The target is Protein ApaG from Alteromonadaceae: MDNVDVEVKIDIQVETGYLEQHSVEEEQQYAFYYSIRIENLSDMPLQILRRYWLITDGDGDTKEVEGEGVIGKQPRLGPNQHFEYTSSAVIPTEVGVMQGSYTLSDDQGQLYQAEIPAFRLAKPSALH

The starting binder is a nanobody, numbered sequentially rather than by an antibody scheme: EVQLVESGGGLVQAGGSLRLSCVASGITTSDSILAWYRQPPGNERDWVATIFEDLIRYADSVKGRFTVSRDNAKNTLYLQMNSLEPEDTATYYCWDFERRIWGQGTLVTVSS

Structure prediction before any mutation:
């Protein structure tokens, strides 16, 4: 069964920030939070089952993270419902990029992927 | 539409210098995370340098020989390559980390 005929519409909004108090810069540990709002714009309920992250640091090195759920949960979102969460990442450079996807399931067990567009992790410089 | 266009490649003798350019459109280089990569013949692309605002990081193999800069008025990223060695022979690419866009590349050949 080809599932491309069923349109899954997921809106993903991301905010990030540098966690100076959780960073150990002399040891190349730069910590960032990322806050994600996931909204189901589809006409059917969808459950978030798994996450996948590709994290690229400022030296071009990559790290992959995958697992079940988000923050220990597998939220089920009805039409126009949303879920928000905050998590963190530590990278060895002051700048990097995260990207990834969520795996979602409908009530019939059909799986879908929702792409998370790339977003930056950046330590504020002395911008002033 | 985002585009990155590299130029400035060519044939140069070992010990020589070249300056590569990457002209961007559809993005602003001063607000982008950009990188130079290179692909030696028959090999995978290797990271060369990253620039974001005042932060510039270099691969160990090019430190002290290569310098990244940009000209915001021309929306252009530069790679100044000095003391070139035959091992620097590669196609050089500009990369946008967030948009995941490559340029077409410019070939640099360093002869001994």
């Amino acid at each position: 069964m080809d599932n491309v005929d069923v349109e899954v519409k997921i809106d993903i909004q991301v905010e990030t920030g540098y966690l100076e108090q959780h960073s150990v810069e002399e040891e190349q540990q730069y910590a960032f939070y990322y806050s994600i709002r996931i909204e189901n714009l589809s006409d059917m309920p969808l459950q978030i089952l798994r996450r996948y992250w590709l994290i690229t640091d400022g030296d071009g090195d990559t790290k992959e993270v995958e697992g079940e759920g988000v923050i220990g949960k597998q939220p089920r979102l009805g039409p126009n419902q949303h879920f928000e969460y905050t998590s963190s990442a530590v990278i060895p450079t002051e700048v990097g990029v995260m990207q990834g996807s969520y795996t979602l399931s409908d009530d019939q067990g059909q799986l879908y992927q929702a792409e998370i567009p790339a977003f930056r992790l950046a330590k504020p410089s002395a911008l002033h | 539409e985002v585009q990155l266009v590299e130029s400035g490649g060519g044939l140069v003798q070992a010990g020589g210098s070249l300056r590569l350019s990457c002209v961007a459109s559809g993005i602003t280089t001063s607000d982008s995370i950009l990188a130079w990569y290179r692909q030696p013949p028959g090999n995978e692309r290797d990271w060369v340098a990253t620039i974001f605002e005042d932060l510039i990081r270099y691969a160990d193999s090019v430190k002290g020989r290569f310098t990244v800069s940009r000209d915001n008025a021309k929306n252009t990223l530069y790679l100044q390559m000095n003391s070139l060695e035959p091992e620097d022979t590669a196609t050089y690419y500009c990369w946008d980390f967030e948009r995941r866009i490559w340029g077409q590349g410019t070939l640099v050949t360093v002869s001994s």

All structures and binding effects here are computed, and it would take experiments to confirm them.

The first mutant is T50->L + F97->N. The binder's T50, in CDR2, hydrogen-bonds to the backbone of target G58, while F97, in CDR3, rests against target T56 and V97. With this pair, the binder ends up binding far worse in the prediction, and the starting design remains the parent sequence. The mutant cannot be placed reliably on the target, so there are no new contacts to read. Losing either the hydrogen bond or the nonpolar packing could be responsible.

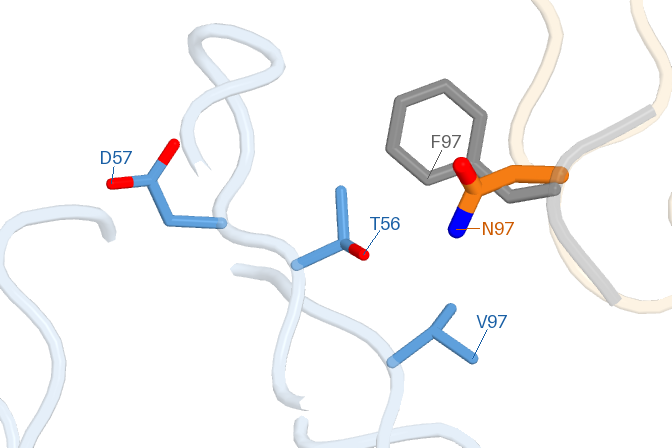
F97->N overlaid on the parent's pose near target T56, D57 and V97, with the old side chain gray, the new one orange and target residues blue. Here and below, any dashes link polar atoms that lie close in one sampled model; the text counts only contacts that most of the models share.

Next comes T50->S + F52->L. Near T50 and its bond to target G58, the CDR2 ring of F52 lies against target V95, R120 and A122. The pair is predicted to render the binder far less potent, and no convincing complex emerges. Serine keeps a hydroxyl, which makes the lost ring the likelier cause, although this mutant cannot separate the two.

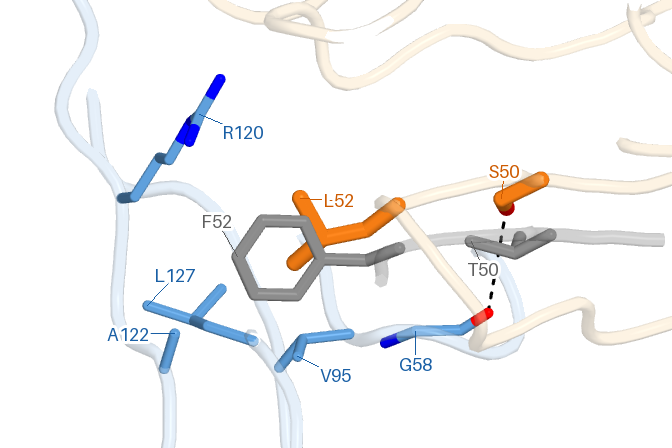
T50->S + F52->L, with target G58, V95, R120 and A122.

E53->D + L55->R changes a CDR2 glutamate that hydrogen-bonds to target S125 and a leucine that leans on target E94 and V95. The computed verdict is essentially unchanged binding, so the parent sequence stays. D53 only grazes S125, while R55 forms a salt bridge with E94 and a hydrogen bond to the backbone of target K123. However, binder D31 loses its salt bridge to target R120, and binder R57 loses its own to E94. The gains and losses may simply cancel.

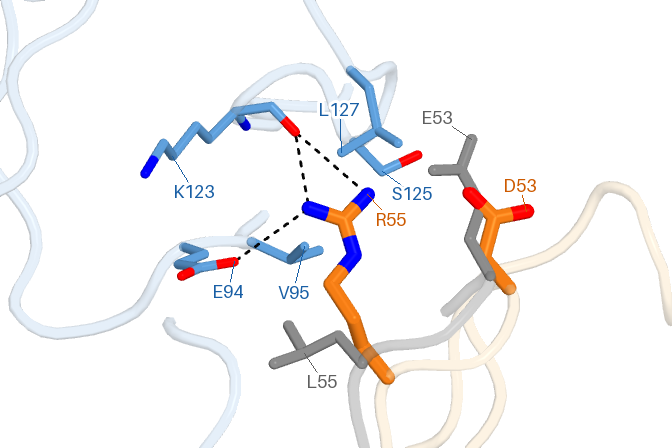
E53->D + L55->R, with target E94, V95, K123 and S125.

F52->E + E98->L replaces the ring over target V95, R120 and A122, along with the CDR3 glutamate that packs and forms a salt bridge with R120. As far as predicted binding goes, this is strongly detrimental. No dependable pose is found, plausibly because a charge lands on a largely nonpolar patch just as R120 loses an acidic partner.

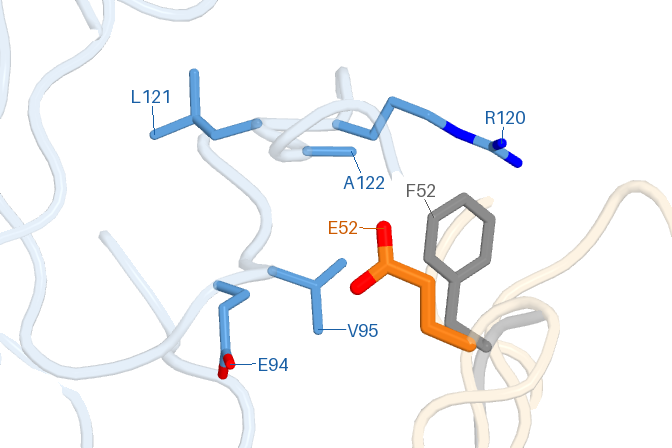
F52->E overlaid on the parent's pose, near target E94, V95, R120 and A122.

F97->Y adds a hydroxyl to the binder ring that sits on target T56 and V97. Here the binder ends up with better predicted binding, and the mutant becomes the parent sequence. Y97 keeps that packing, extends it to target D57, and hydrogen-bonds to the backbone of target D57 and G60. The advantage over phenylalanine probably comes from reaching these polar groups without giving up the nonpolar contact.

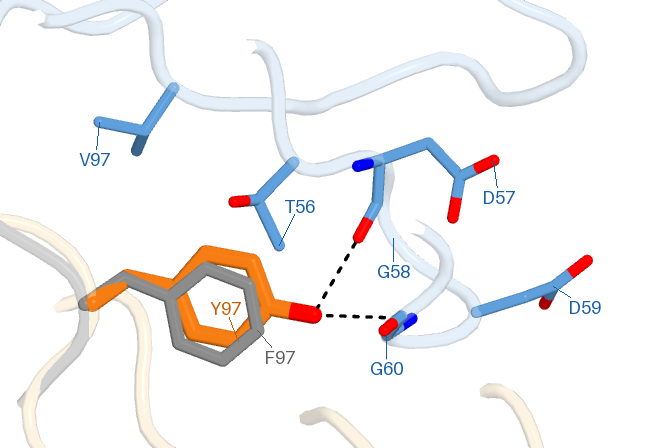
F97->Y, with target T56, D57, G60 and V97.

On this background, F52->L + R100->Q alters the ring on target V95, R120 and A122 and the CDR3 arginine that touches and hydrogen-bonds to target Q99. The replacements are expected to render the binder much less potent, and its placement becomes uncertain. Both mutants carrying L52 fare badly, which suggests, without proving, that leucine cannot stand in for the ring.

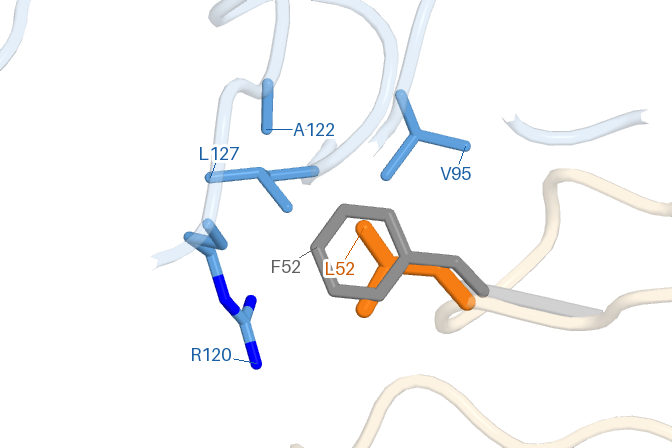
F52->L, with target V95, R120, A122 and L127.

D31->L + E98->Q involves the binder's acidic residues around target R120. In the parent sequence, D31 of CDR1 hydrogen-bonds to it through its own backbone, and E98 supplies packing and a salt bridge. The predicted verdict is greatly reduced binding, with no trustworthy pose. A backbone bond need not depend on the side chain, so neutralizing E98 is the more obvious suspect, though L31 could also disturb its loop.

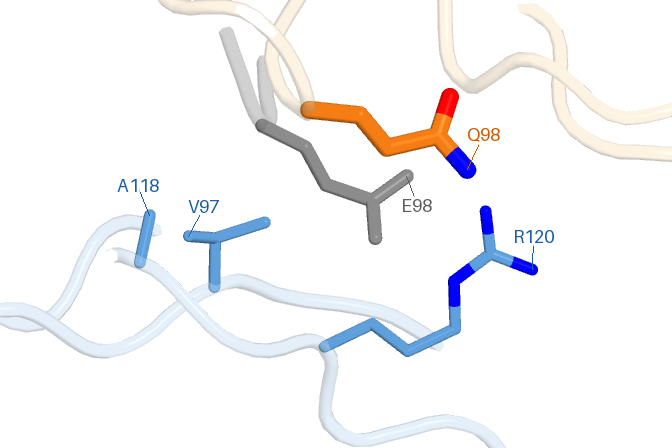
E98->Q overlaid on the parent's pose, near target V97, A118 and R120.

T29->V + Y97->L changes a CDR1 threonine with no persistent target contact, plus the tyrosine that packs against target T56, D57 and V97 and bonds to the D57 and G60 backbone. As far as modelled binding goes, the pair is roughly neutral, and it is not carried forward. V29 stays out of the interface, and L97 retains only the V97 contact. The tyrosine's hydrogen bonds therefore look dispensable, unless V29 compensates in some way the contacts do not show.

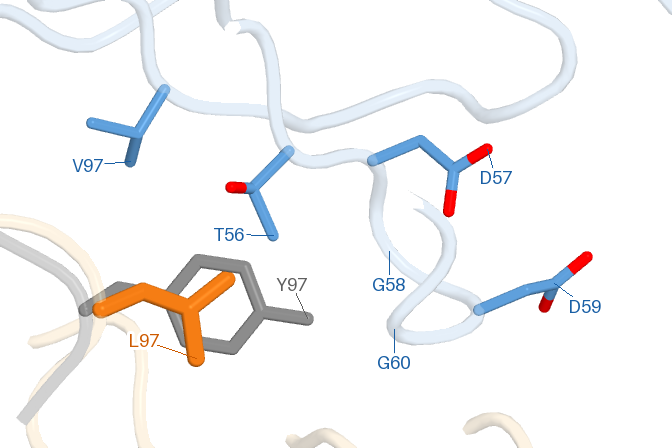
Y97->L, with target T56, D57, G60 and V97.

T50->W + Y97->W acts on both sides of a short stretch of target: T50 touches and hydrogen-bonds to target G58, and Y97 engages target T56, D57, G60 and V97. With the two tryptophans, the binder is predicted to end up binding far worse. It has no well-defined pose, perhaps because one or both indoles are too bulky for such a close approach to the target backbone.

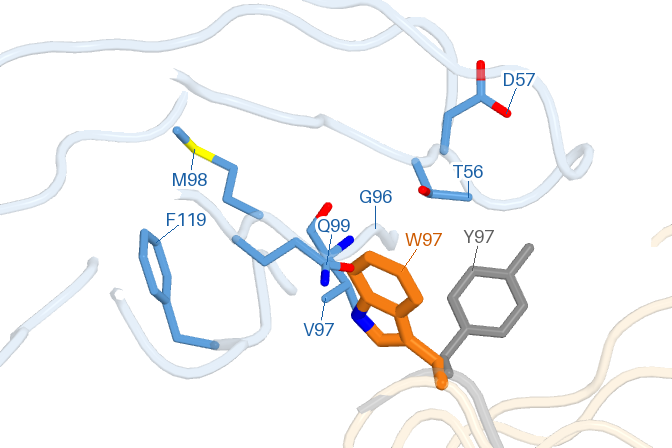
Y97->W overlaid on the parent's pose, near target T56, D57, G96 and V97.

I33->Y + R100->H replaces the CDR1 isoleucine lying against target V95 and R120 and the arginine bonded to target Q99. In the prediction, this renders the binder far less potent and leaves its position unresolved. Tyrosine may crowd the space that isoleucine fills beside V95, but a contribution from the histidine cannot be excluded.

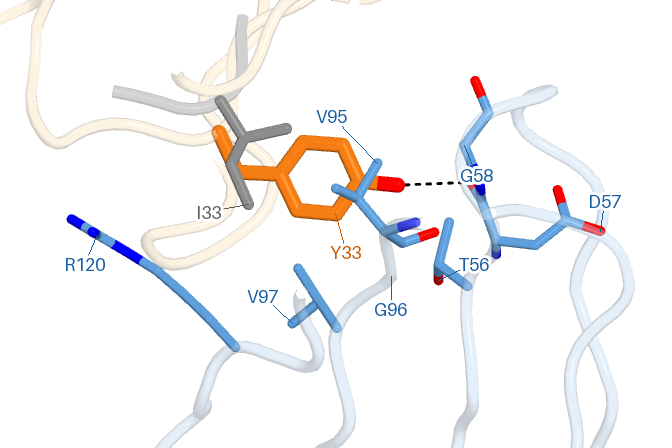
I33->Y, with target V95, G96, V97 and R120.

In S32->Q + Y97->N, a CDR1 serine that just brushes target R120 changes along with the tyrosine contacting target T56, D57, G60 and V97. The verdict is sharply reduced predicted binding, without a reliable complex. Asparagine at 97 again accompanies a large loss, whereas leucine is tolerated. That hints at a need for nonpolar surface here, although neither is tested alone.

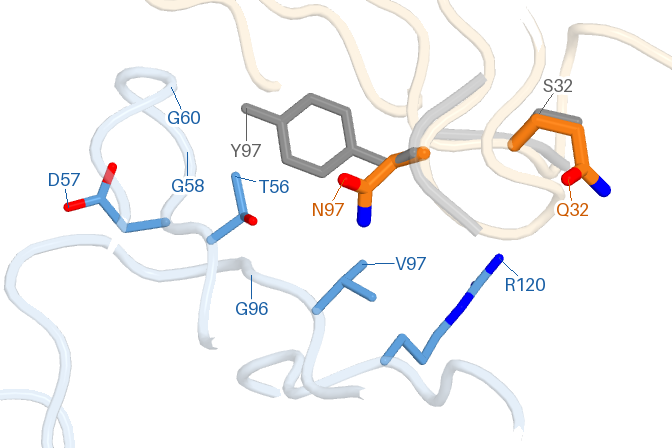
S32->Q + Y97->N overlaid on the parent's pose, near target T56, D57, V97 and R120.

F52->I, on its own, swaps the ring against target V95, R120 and A122 for a branched aliphatic side chain. For computed binding, the replacement is severely detrimental, and no credible pose remains. This time the loss belongs to position 52 alone. Hydrophobicity is apparently not enough: a broad, flat ring probably spans the valine, the alanine and the arginine side chain in a way isoleucine cannot.

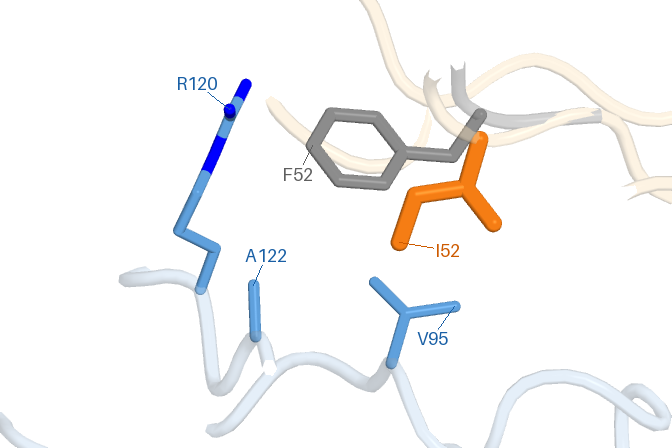
F52->I overlaid on the parent's pose, near target V95, R120 and A122.

F52->G removes the side chain from that same target patch of V95, R120 and A122. With glycine, the binder ends up with far worse predicted binding and no settled position. The likely cause is the missing packing, possibly compounded by a more flexible CDR2.

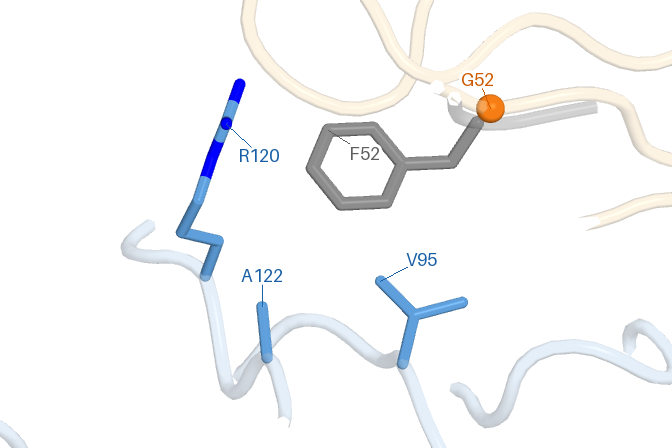
F52->G overlaid on the parent's pose, near target V95, R120 and A122.

T29->V + L55->I combines a change at the threonine that makes no lasting target contact with a reshaping of the leucine on target E94 and V95. The pair is predicted to render the binder more potent, and both replacements join Y97 in the parent sequence. I55 touches the same residues as leucine, and V29 still has no consistent partner, so the contacts do not explain the gain. Neither replacement can take the credit alone.

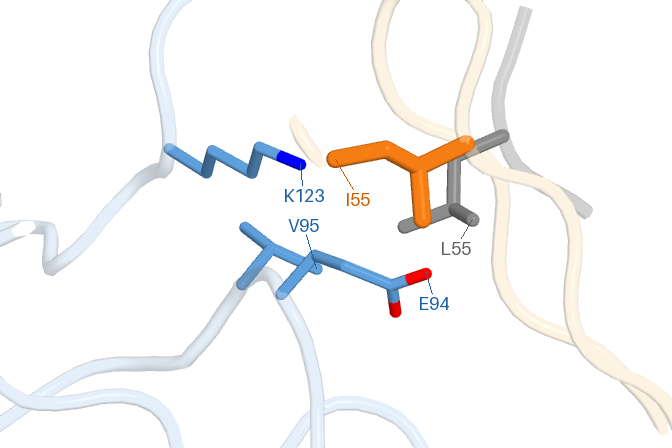
L55->I, with target E94, V95 and K123.

F52->R + E98->G exchanges the ring on target V95, R120 and A122 and the glutamate paired with R120. The modelled verdict is much weaker binding, and the complex is too uncertain to interpret. Electrostatics offers one reason beyond the lost ring, since a positive charge arrives beside R120 while a negative one leaves.

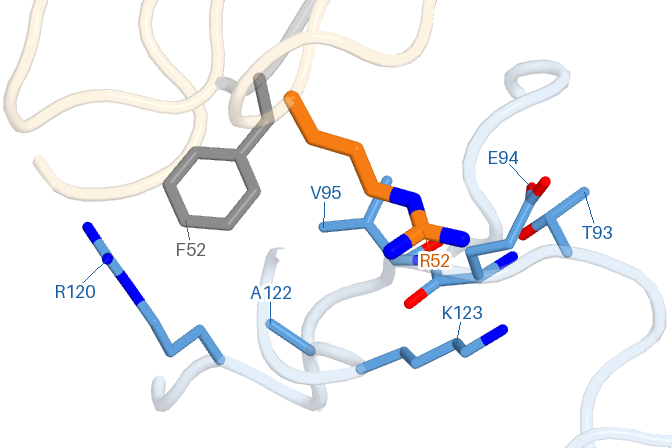
F52->R overlaid on the parent's pose, near target E94, V95, R120 and A122.

I33->L + F52->Q changes binder residues that converge on target V95, with F52 also covering target R120 and A122. As far as predicted binding goes, the combination is highly detrimental, and it yields no clear binding geometry. Given the single replacements at 52, losing the ring could account for all of this, so we learn little about leucine at 33.

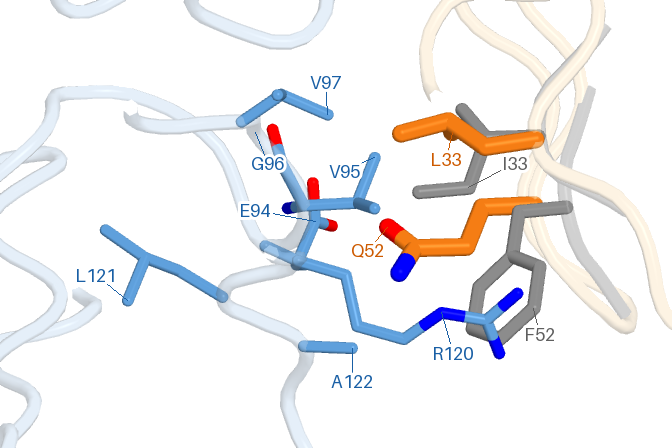
I33->L + F52->Q overlaid on the parent's pose, near target V95, R120 and A122.

Y97->M + R100->N lies entirely in CDR3. In the current parent sequence, Y97 rests on target T56 and V97 and bonds to the backbone of target D57 and G60, while R100 lies against target Q99. As for this pair, the binder is expected to end up binding better, and both replacements are kept. M97 gives up the hydrogen bonds but packs against target T56, G96 and V97, N100 has no stable target contact, and binder W95 now reaches T56. A flexible methionine may let CDR3 settle more snugly, though the change at 100 could contribute as well.

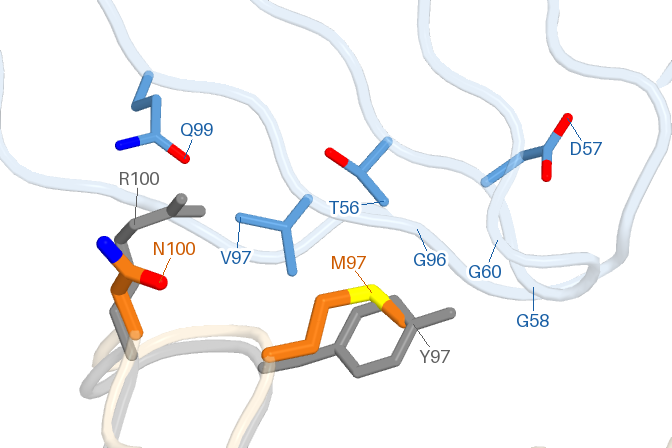
Y97->M + R100->N, with target T56, G96, V97 and Q99.

E53->Y + R57->F returns to CDR2. E53 now only skims target S125, whereas R57 lies along target G58, D59 and T93 and forms salt bridges with D59 and E94. The computed verdict is greatly reduced binding, with no secure pose, and the parent sequence stands. Taking the positive charge away from those acidic residues is the likelier cause, although the tyrosine's share is unknown.

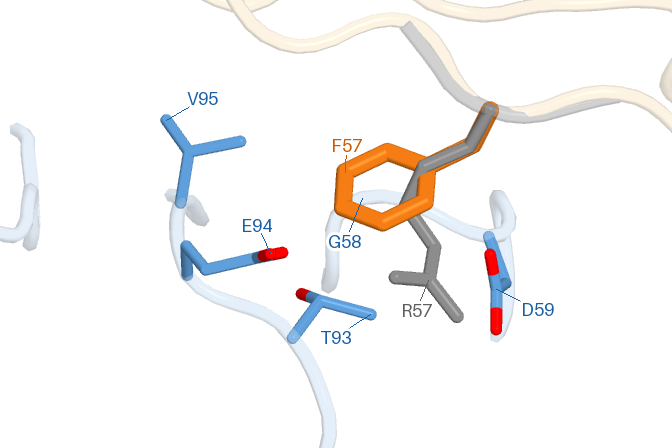
R57->F overlaid on the parent's pose, near target G58, D59, T93 and E94.

The best design overall carries T29->V + L55->I + F97->M + R100->N and is predicted to bind far better than the start, with a confidently modelled interface.

Its sequence is: EVQLVESGGGLVQAGGSLRLSCVASGITVSDSILAWYRQPPGNERDWVATIFEDIIRYADSVKGRFTVSRDNAKNTLYLQMNSLEPEDTATYYCWDMERNIWGQGTLVTVSS

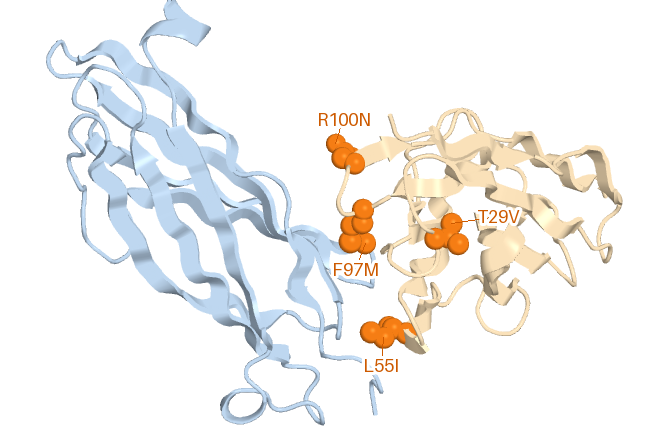
The whole final complex, with the target pale blue, the binder pale orange and the side chains that differ from the start as orange spheres.

What the predictions favor most clearly is phenylalanine at binder position 52, covering target V95, R120 and A122. Isoleucine or glycine there is enough to cause a large predicted loss, and mutants containing leucine, glutamate, glutamine or arginine there also fare badly. Around the ring, the favored binder puts aliphatic I33 and I55 against target V95, a small hydrogen-bonding T50 at the backbone of target G58, and the untested framework W47 against target D59 and G60.

The predictions also favor complementary charges: binder D31 and E98 toward target R120, and binder R57 toward target D59 and E94. Removing these charges, or putting large aromatics at 33 or 50, looks best avoided, though that evidence comes from paired replacements.

There is more freedom at binder position 97, facing target T56 and V97, where a mostly nonpolar side chain seems to suit. Tyrosine improves predicted binding over phenylalanine, and methionine together with N100 does better still, so contact with target Q99 appears optional. Asparagine and tryptophan at 97 occur only in double mutants with large predicted losses, and both deserve caution.